# A nanobody against the ribosomal silencing factor RsfS

The starting design was a 121-residue nanobody, modelled with its three CDR loops and part of its framework against RsfS from Candidatus Kinetoplastibacterium.

Target sequence: MCIDKLQQNIIEILEDLKSQDIVILDTKSNTILFDKMIITTSSSNRHGRAIATNLYKTKNKLNKSIKIEGVENGDWIIVDLEDIVVHIMQKDYRDLYDLESLWNK

Starting nanobody: DVQLQESGGGSVQAGGSLTLSCTASGLIYPSDITGWYRQAPGKERELIATISSEGTPKYKDSVQGRFIITRDNTGDNTKSTVTLQMNRLKPEDTAVYYCNTFSLSEFTSTWGQGTRVTVSS

In silico complex, binder last:
């Protein structure tokens, strides 16, 4: 599956689950580990876990390994889809870590 | 492997001050972000402050204006100390304080073992 189709599938899931403030960053010039980063805001740790679970369910369709990392109780969940990495963050975590400022340069 | 060691915890009366330190052994990269968390008895661990590799601090509202996070800006990637100056301490600040460094290149967190802070009324 090409990266554009993978991105489209991820965005559809994020929108269907009502995640907020979806940002897509092109990271190819910053790292060779992945091509894109998607950042979105969850309304609760339960909401974030639901988003991560739905992304995980696409594993067989994507024919990729999916690695899920979390910082404490689902307040920040990272879904590593190899070419694309998805950050699902509650607002205070997103504000304090401010990943966009690190990659938007 | 990066390892983190907190120090500076202890007991103090309300209104007092303490300084916590988080020292990293191992390589710290410019994309790494260091955060301070705390866990009060019976509560979930909460993020209270972060500092970027360039030294830009951010704070949770509950500690804004009382706590100051800083880092050593020597430019030496093998030496990193992050400091949390805690002023005007309150009994509700009583907790085990943990530092955490998050690697954006590996998507992994490294945690210290924690340092206890007790604030008596």
């Amino acid at each position: 599956m090409c990266i554009d189709k993978l991105q489209q599938n991820i965005i559809e899931i994020l929108e269907d689950l009502k995640s907020q403030d979806i940002v897509i960053l092109d990271t190819k010039s910053n790292t060779i580990l992945f091509d894109k980063m998607i950042i979105t805001t969850s309304s609760s740790n339960r909401h974030g876990r639901a988003i991560a679970t739905n992304l995980y369910k696409t594993k067989n369709k994507l024919n990729k390994s999916i690695k899920i990392e979390g910082v404490e109780n689902g307040d920040w969940i990272i879904v590593d889809l190899e070419d694309i990495v998805v950050h699902i963050m509650q607002k205070d975590y997103r504000d304090l870590y401010d990943l966009e400022s690190l990659w938007n340069k | 492997d990066v390892q983190l060691q907190e120090s500076g915890g202890g007991s103090v009366q309300a209104g007092g001050s303490l300084t916590l330190s988080c020292t990293a052994s191992g390589l710290i990269y410019p994309s790494d972000i260091t955060g301070w968390y705390r866990q009060a008895p019976g509560k979930e661990r909460e993020l209270i402050a972060t500092i970027s590799s360039e030294g830009t601090p951010k704070y949770k509202d509950s500690v804004q204006g009382r706590f100051i996070i800083t880092r050593d800006n020597t430019g030496d990637n093998t030496k990193s100390t992050v400091t949390l100056q805690m002023n005007r301490l309150k009994p509700e600040d009583t907790a085990v304080y943990y530092c955490n460094t998050f690697s954006l290149s590996e998507f992994t967190s490294t945690w210290g073992q924690g340092t206890r802070v007790t604030v008596s009324s």

Residues are numbered sequentially along each chain, without an antibody numbering scheme. The binder's Ile33, Tyr37, Leu47 and Thr50 gathered around a helical patch bearing target Tyr93, Leu96, Tyr97 and Leu102, while its Lys58 formed a salt bridge with target Asp98. In CDR3, Leu104 lay against target Leu99, and Phe102 and Phe107 covered strands carrying target Trp76, Ile78, Val85 and His87.

All structures and outcomes were computed, and none was confirmed by experiment. Each variant was built by mutating the current lead, the best binder up to that point.

## 1. Positions 33, 50, 100 and 102

Once leucine was put in place of Ile33, phenylalanine in place of Thr50 and Asn100, and tyrosine in place of Phe102, the predicted interaction was severely undermined. No reliable pose emerged. Three of the original residues lay by target Tyr97, so crowding there was a possible cause.

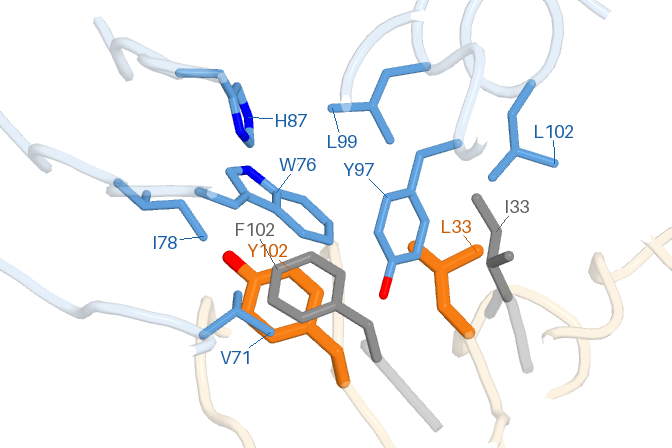
Leucine at 33 and tyrosine at 102 near target Trp76 and Tyr97, with old side chains gray, new ones orange and target residues blue. Only one of the repeated predictions is pictured each time, with dashes for its possible hydrogen bonds; the discussion ignores those that don't recur across predictions.

## 2. Positions 58, 100, 107 and 109

In the variant with serine in place of Lys58, tyrosine in place of Asn100, glutamine in place of Phe107 and phenylalanine in place of Ser109, the modelled hold was far weaker. Its placement was uncertain. Removing both the charge facing target Asp98 and a ring covering the strands may have contributed.

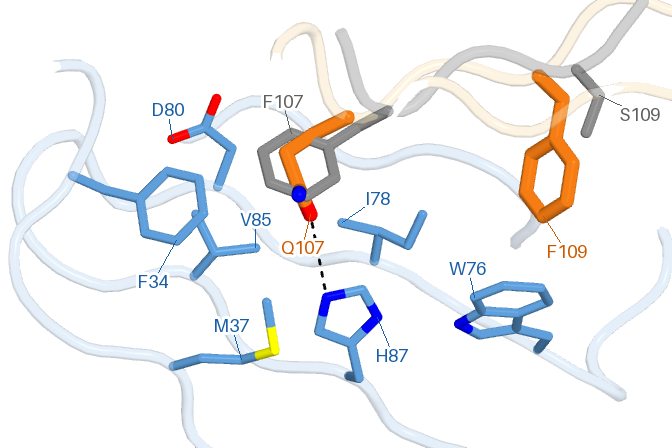
Glutamine at 107 and phenylalanine at 109, with target Phe34, Ile78 and Val85.

## 3. Position 31

Given isoleucine in place of Ser31, the variant was expected to bind about as well as the current lead. Serine had no steady partner, and isoleucine only grazed target Leu102 and Trp103, apparently burying too little surface to matter. The mutation was not kept.

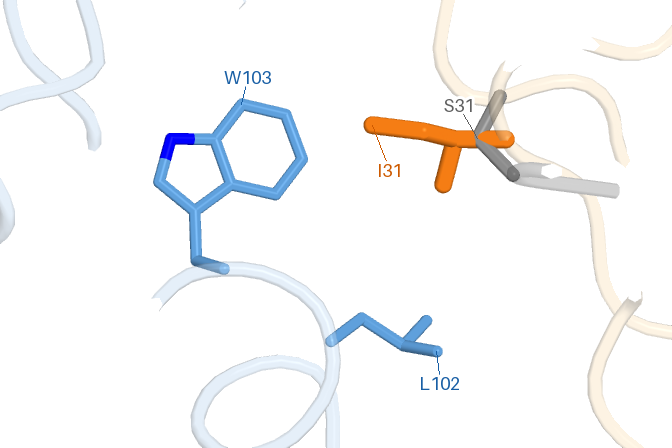
Isoleucine in place of Ser31, with target Leu102 and Trp103.

## 4. Positions 31, 50, 59 and 107

Threonine in place of Ser31, glutamate in place of Thr50, arginine in place of Tyr59 and tyrosine in place of Phe107 made predicted binding much weaker. The complex could not be modelled with confidence. Thr50 had hydrogen-bonded to the backbone of target Leu96, and a carboxylate may have suited that largely nonpolar site poorly.

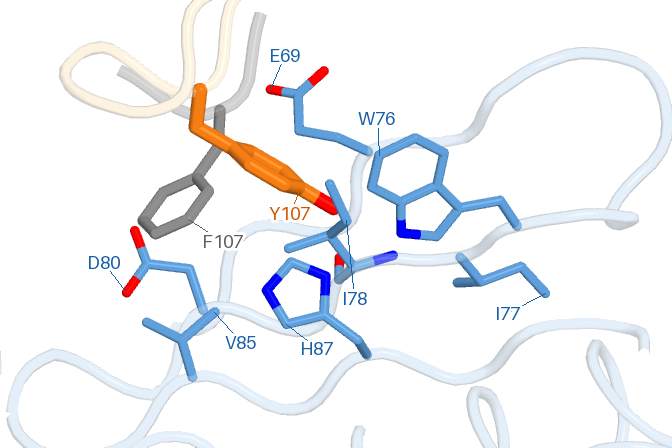
Tyrosine at 107, overlaid on the earlier pose, with target Ile78, Asp80 and Val85.

## 5. Positions 58 and 59

Once arginine stood in place of Lys58 and phenylalanine in place of Tyr59, the computed interaction was strengthened, and this variant became the current lead. Like lysine, arginine lay against target Leu96 and paired with target Asp98, while residue 59 still only brushed that leucine. The contacts did not explain the gain.

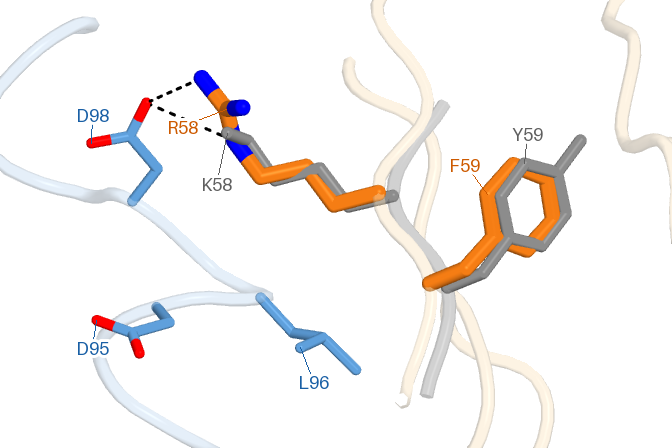
Arginine at 58 and phenylalanine at 59, with target Leu96 and Asp98.

## 6. Position 104

With alanine in place of Leu104, the predicted hold was stronger, and the mutation was carried forward. In the preceding lead, leucine had rested on target Leu102; alanine merely skimmed it and nearby hydrophobic residues.

Elsewhere, binder Arg45 gained contact with target Val71, binder Phe102 reached target Glu69, and the backbone of binder Phe107 hydrogen-bonded to target Lys67. The smaller side chain may have let the surrounding interface settle closer.

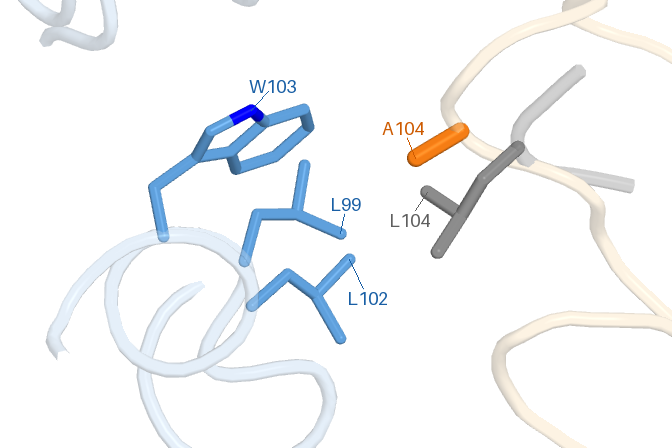
Alanine in place of Leu104, with target Leu99, Leu102 and Trp103.

## 7. Positions 58 and 104

Given alanine in place of Arg58 and leucine in place of Ala104, binding was expected to fall far short of the current lead. The salt bridge to target Asp98 vanished, as did the contacts just gained with target Lys67, Glu69 and Val71. A new salt bridge from binder Arg45 to target Glu72 evidently did not compensate.

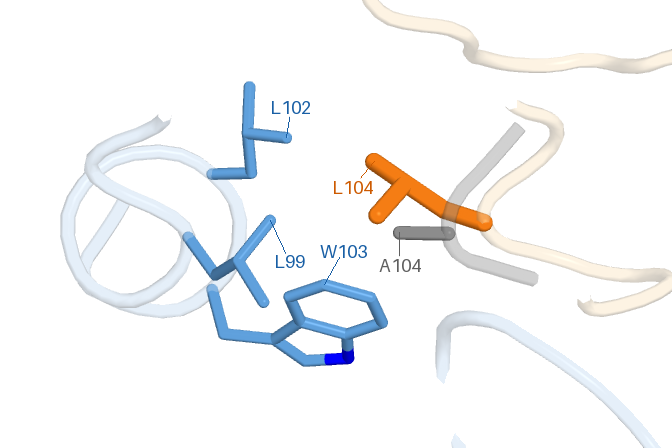
Leucine in place of Ala104, with target Leu102 and Trp103.

## 8. Positions 32, 33, 50 and 109

Asparagine in place of Asp32, tyrosine in place of Ile33, alanine in place of Thr50 and glutamine in place of Ser109 made modelled binding far weaker. No dependable pose showed why. The hydroxyls of Thr50 and Ser109, residues that had hydrogen-bonded to target Leu96 and Glu69, were plausible losses.

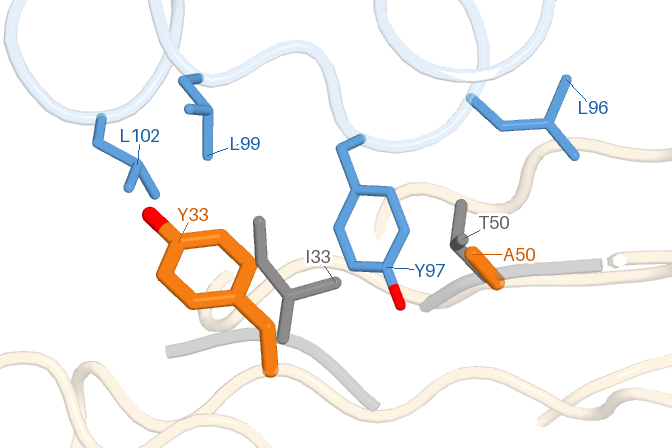
Tyrosine at 33 and alanine at 50, overlaid on the earlier pose, with target Leu96 and Tyr97.

## 9. Position 102

Once leucine was put in place of Phe102, the predicted interaction was greatly undermined. The ring had lain against target Glu69, Trp76 and Ile78; leucine kept only the tryptophan and met target Tyr97 instead. Contacts with target Val71 and Lys67 also disappeared. This single mutation suggested that a broad, flat side chain helped seat the binder on the strands.

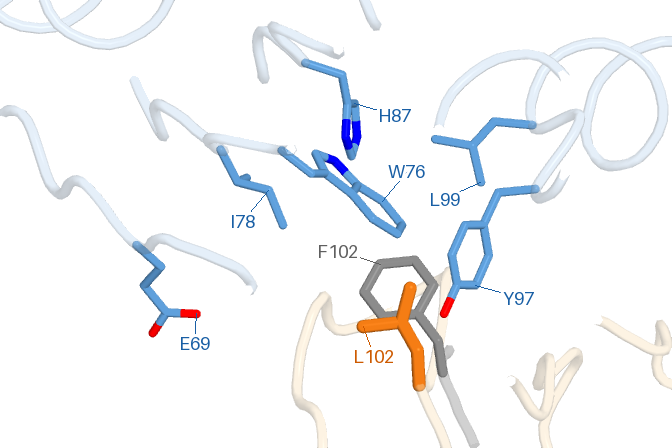
Leucine in place of Phe102, with target Glu69, Trp76, Ile78 and Tyr97.

## 10. Positions 50 and 58

In the variant with asparagine in place of Thr50 and serine in place of Arg58, the computed hold was much weaker. Its pose was unresolved. Both original residues had pressed on target Leu96, and the polar replacements probably covered it less well while leaving target Asp98 without its countercharge.

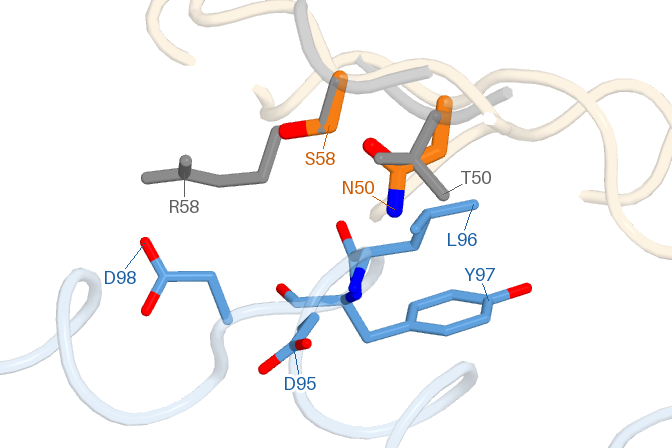
Asparagine at 50 and serine at 58, overlaid on the earlier pose, with target Leu96 and Asp98.

## 11. Positions 50, 58, 105 and 109

Given leucine in place of Thr50, threonine in place of Arg58, isoleucine in place of Ser105 and phenylalanine in place of Ser109, the variant was expected to bind far less well than the current lead. The new ring spread over target Gly70, Val71, Trp76 and Ile78, and Thr58 took over hydrogen bonding to the target's Leu96 backbone. However, the bonds to target Asp98 and Glu69 were lost, and added hydrophobic contact seemed a poor substitute.

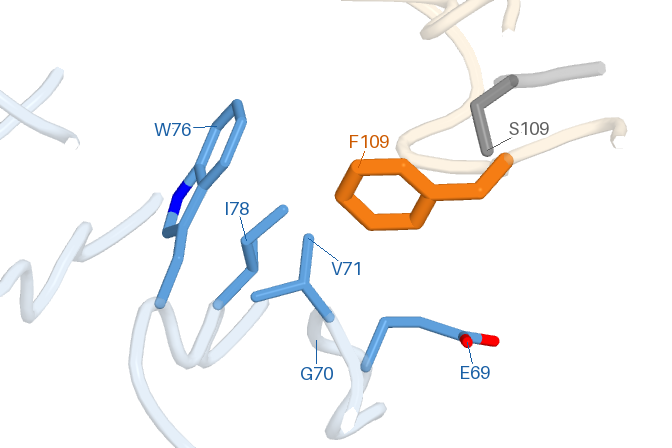
Phenylalanine in place of Ser109, with target Glu69, Val71 and Trp76.

## 12. Positions 59 and 102

Valine in place of Phe59 and tyrosine in place of Phe102 made predicted binding much weaker. Residue 59 remained peripheral. Tyrosine retained target Trp76 and Ile78 but lost Glu69, and contacts with target Val71 and Lys67 lapsed. The added hydroxyl may have shifted CDR3, although an effect of the valine could not be excluded.

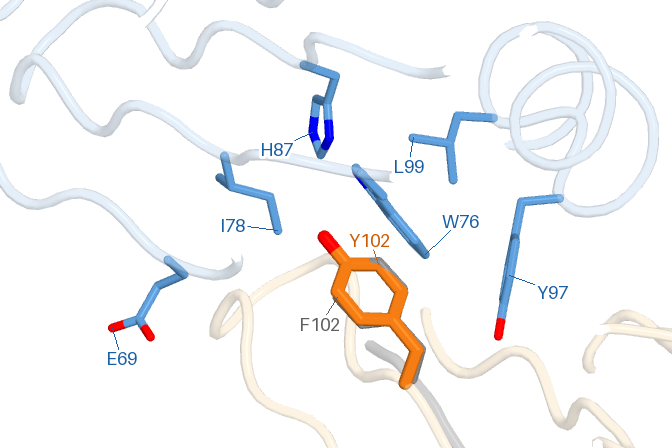
Tyrosine in place of Phe102, with target Glu69, Trp76 and Ile78.

## 13. Positions 31, 59, 105 and 107

Once glycine stood in place of Ser31, tyrosine in place of Phe59, isoleucine in place of Ser105 and leucine in place of Phe107, the modelled interaction was strengthened. All four mutations passed into the current lead.

Leu107 gave up target Phe34 and Ile78 but kept target Val85 and the hydrogen bond to target Lys67, which used the binder's backbone and needed no ring. Ile105 brushed a patch including target Phe34 and Trp103, and binder Phe102 gained target His87. Gly31 and Tyr59 made only glancing contact. No mutation could be credited alone.

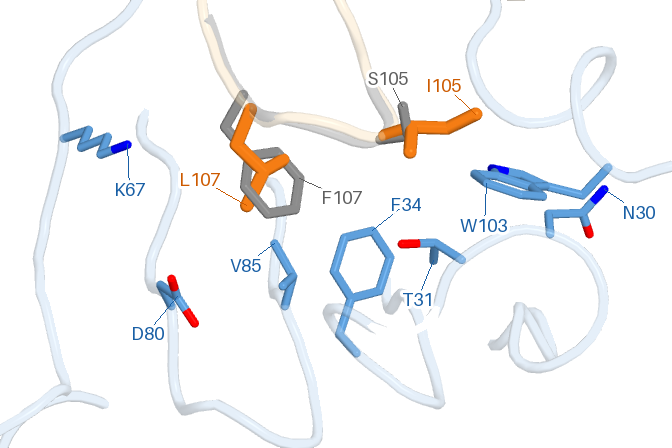
Isoleucine at 105 and leucine at 107, with target Phe34, Lys67, Val85 and Trp103.

## 14. Position 58

With lysine in place of Arg58, the predicted hold was essentially unchanged, and arginine was retained. The salt bridge to target Asp98 persisted, though binder Ile33 lost its packing against target Leu102. Either long, positive side chain appeared to serve.

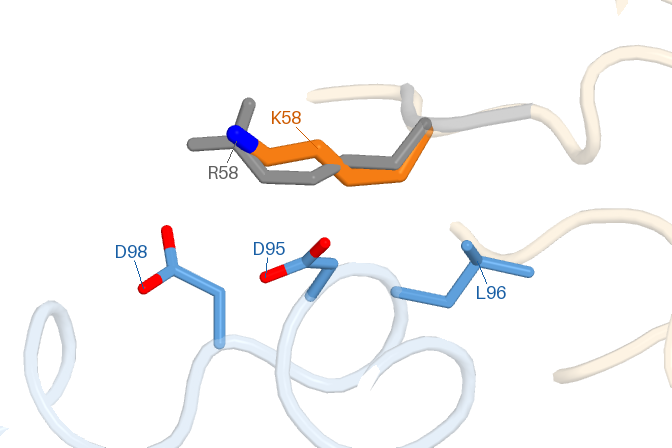
Lysine in place of Arg58, with target Leu96 and Asp98.

## 15. Positions 54 and 109

Given arginine in place of Glu54 and methionine in place of Ser109, binding was expected to fall far below that of the current lead. Residue 54 went from no steady contact to a marginal one. Methionine exchanged the hydrogen bond to target Glu69 for packing against target Val71 and Trp76, while binder Arg45 left that valine. The longer side chain may have displaced its neighbours.

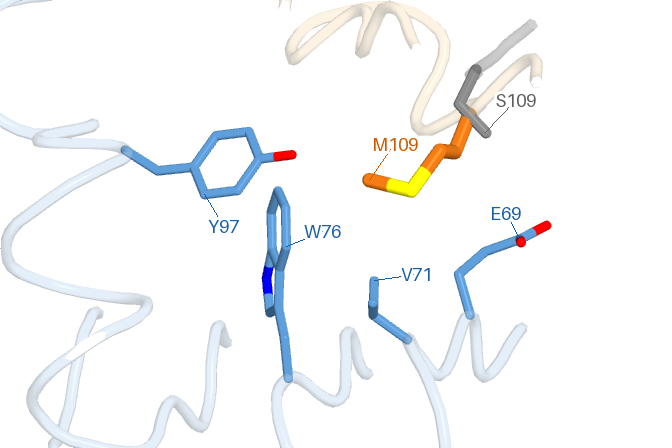
Methionine in place of Ser109, with target Glu69, Val71 and Trp76.

## 16. Positions 35, 50, 58 and 109

Histidine in place of Gly35, isoleucine in place of Thr50, and leucine in place of Arg58 and Ser109 made computed binding far weaker. The binder found no convincing placement. Its polar partners for target Leu96, Asp98 and Glu69 had become hydrocarbons, and histidine may have crowded target Tyr97.

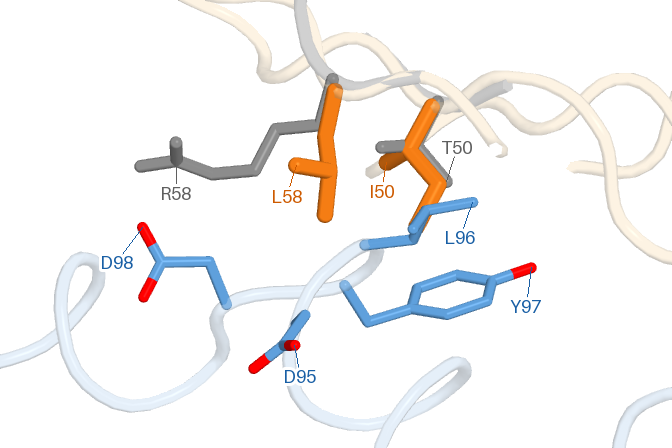
Isoleucine at 50 and leucine at 58, overlaid on the earlier pose, with target Leu96 and Asp98.

## 17. Positions 33 and 54

Once valine was put in place of Ile33 and arginine in place of Glu54, the predicted interaction was sharply undermined. Valine, one carbon smaller, held target Tyr97 but not Leu102, and framework contacts with target Gly70 and Val71 fell away. Arg54 grazed target Lys105, so both lost packing and charge repulsion were possible causes.

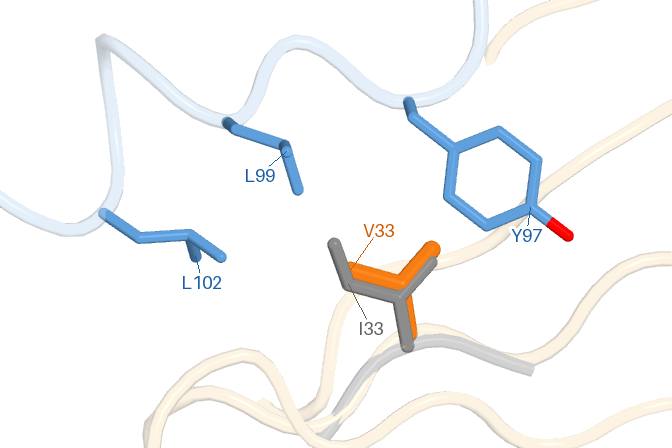
Valine in place of Ile33, with target Tyr97 and Leu102.

## 18. Positions 33, 35, 102 and 109

In the variant with methionine in place of Ile33, phenylalanine in place of Gly35, isoleucine in place of Phe102 and threonine in place of Ser109, the modelled hold was far weaker. Without a trustworthy pose, crowding at target Tyr97 and loss of the ring against target Trp76 remained conjectures.

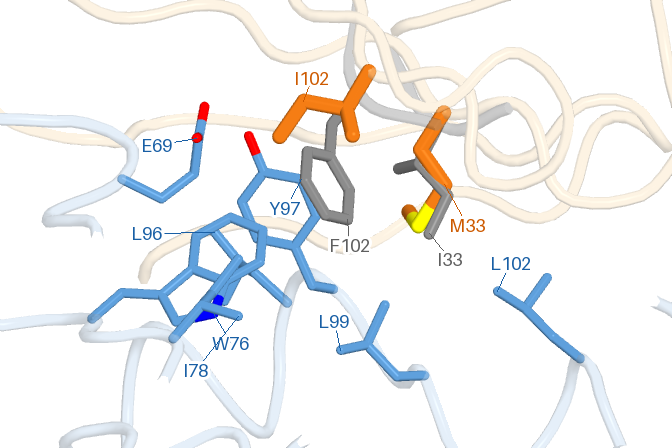
Methionine at 33 and isoleucine at 102, overlaid on the earlier pose, with target Trp76 and Tyr97.

## The resulting design and what the target favored

Variant 13 was the best overall, with a confidently modelled interface and far better predicted binding than the start. It carried Gly31, Arg58, Ala104, Ile105 and Leu107, with position 59 restored to tyrosine.

Final nanobody: DVQLQESGGGSVQAGGSLTLSCTASGLIYPGDITGWYRQAPGKERELIATISSEGTPRYKDSVQGRFIITRDNTGDNTKSTVTLQMNRLKPEDTAVYYCNTFSAIELTSTWGQGTRVTVSS

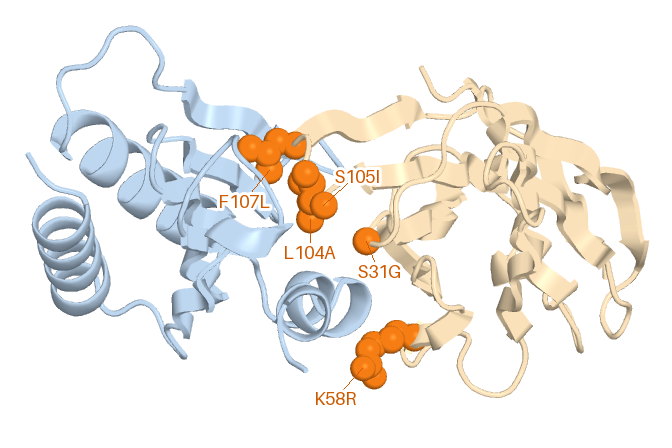
The final complex, with the target pale blue, the binder pale orange and side chains that differ from the start as orange spheres.

On the helical patch, the predictions favored binder Ile33, Tyr37 and Leu47 around target Tyr97, threonine at 50 to bond with the target's Leu96 backbone, and arginine or lysine at 58 opposite target Asp98. In CDR3 they favored phenylalanine at 102 over target Trp76 and Ile78 and a small alanine at 104, each supported by a single mutation. Leucine served at 107 against target Val85, and serine at 109 supplied a hydrogen bond to target Glu69.

The predictions disfavored replacing binder Phe102 or restoring leucine at 104. They also disfavored every variant that removed the charge at 58 or altered binder Ile33, Gly35, Thr50, Glu54 or Ser109, although these mutations never came alone. Overall, they favored keeping the polar anchors and the framework's contact with target Val71 over adding hydrophobic bulk at their expense.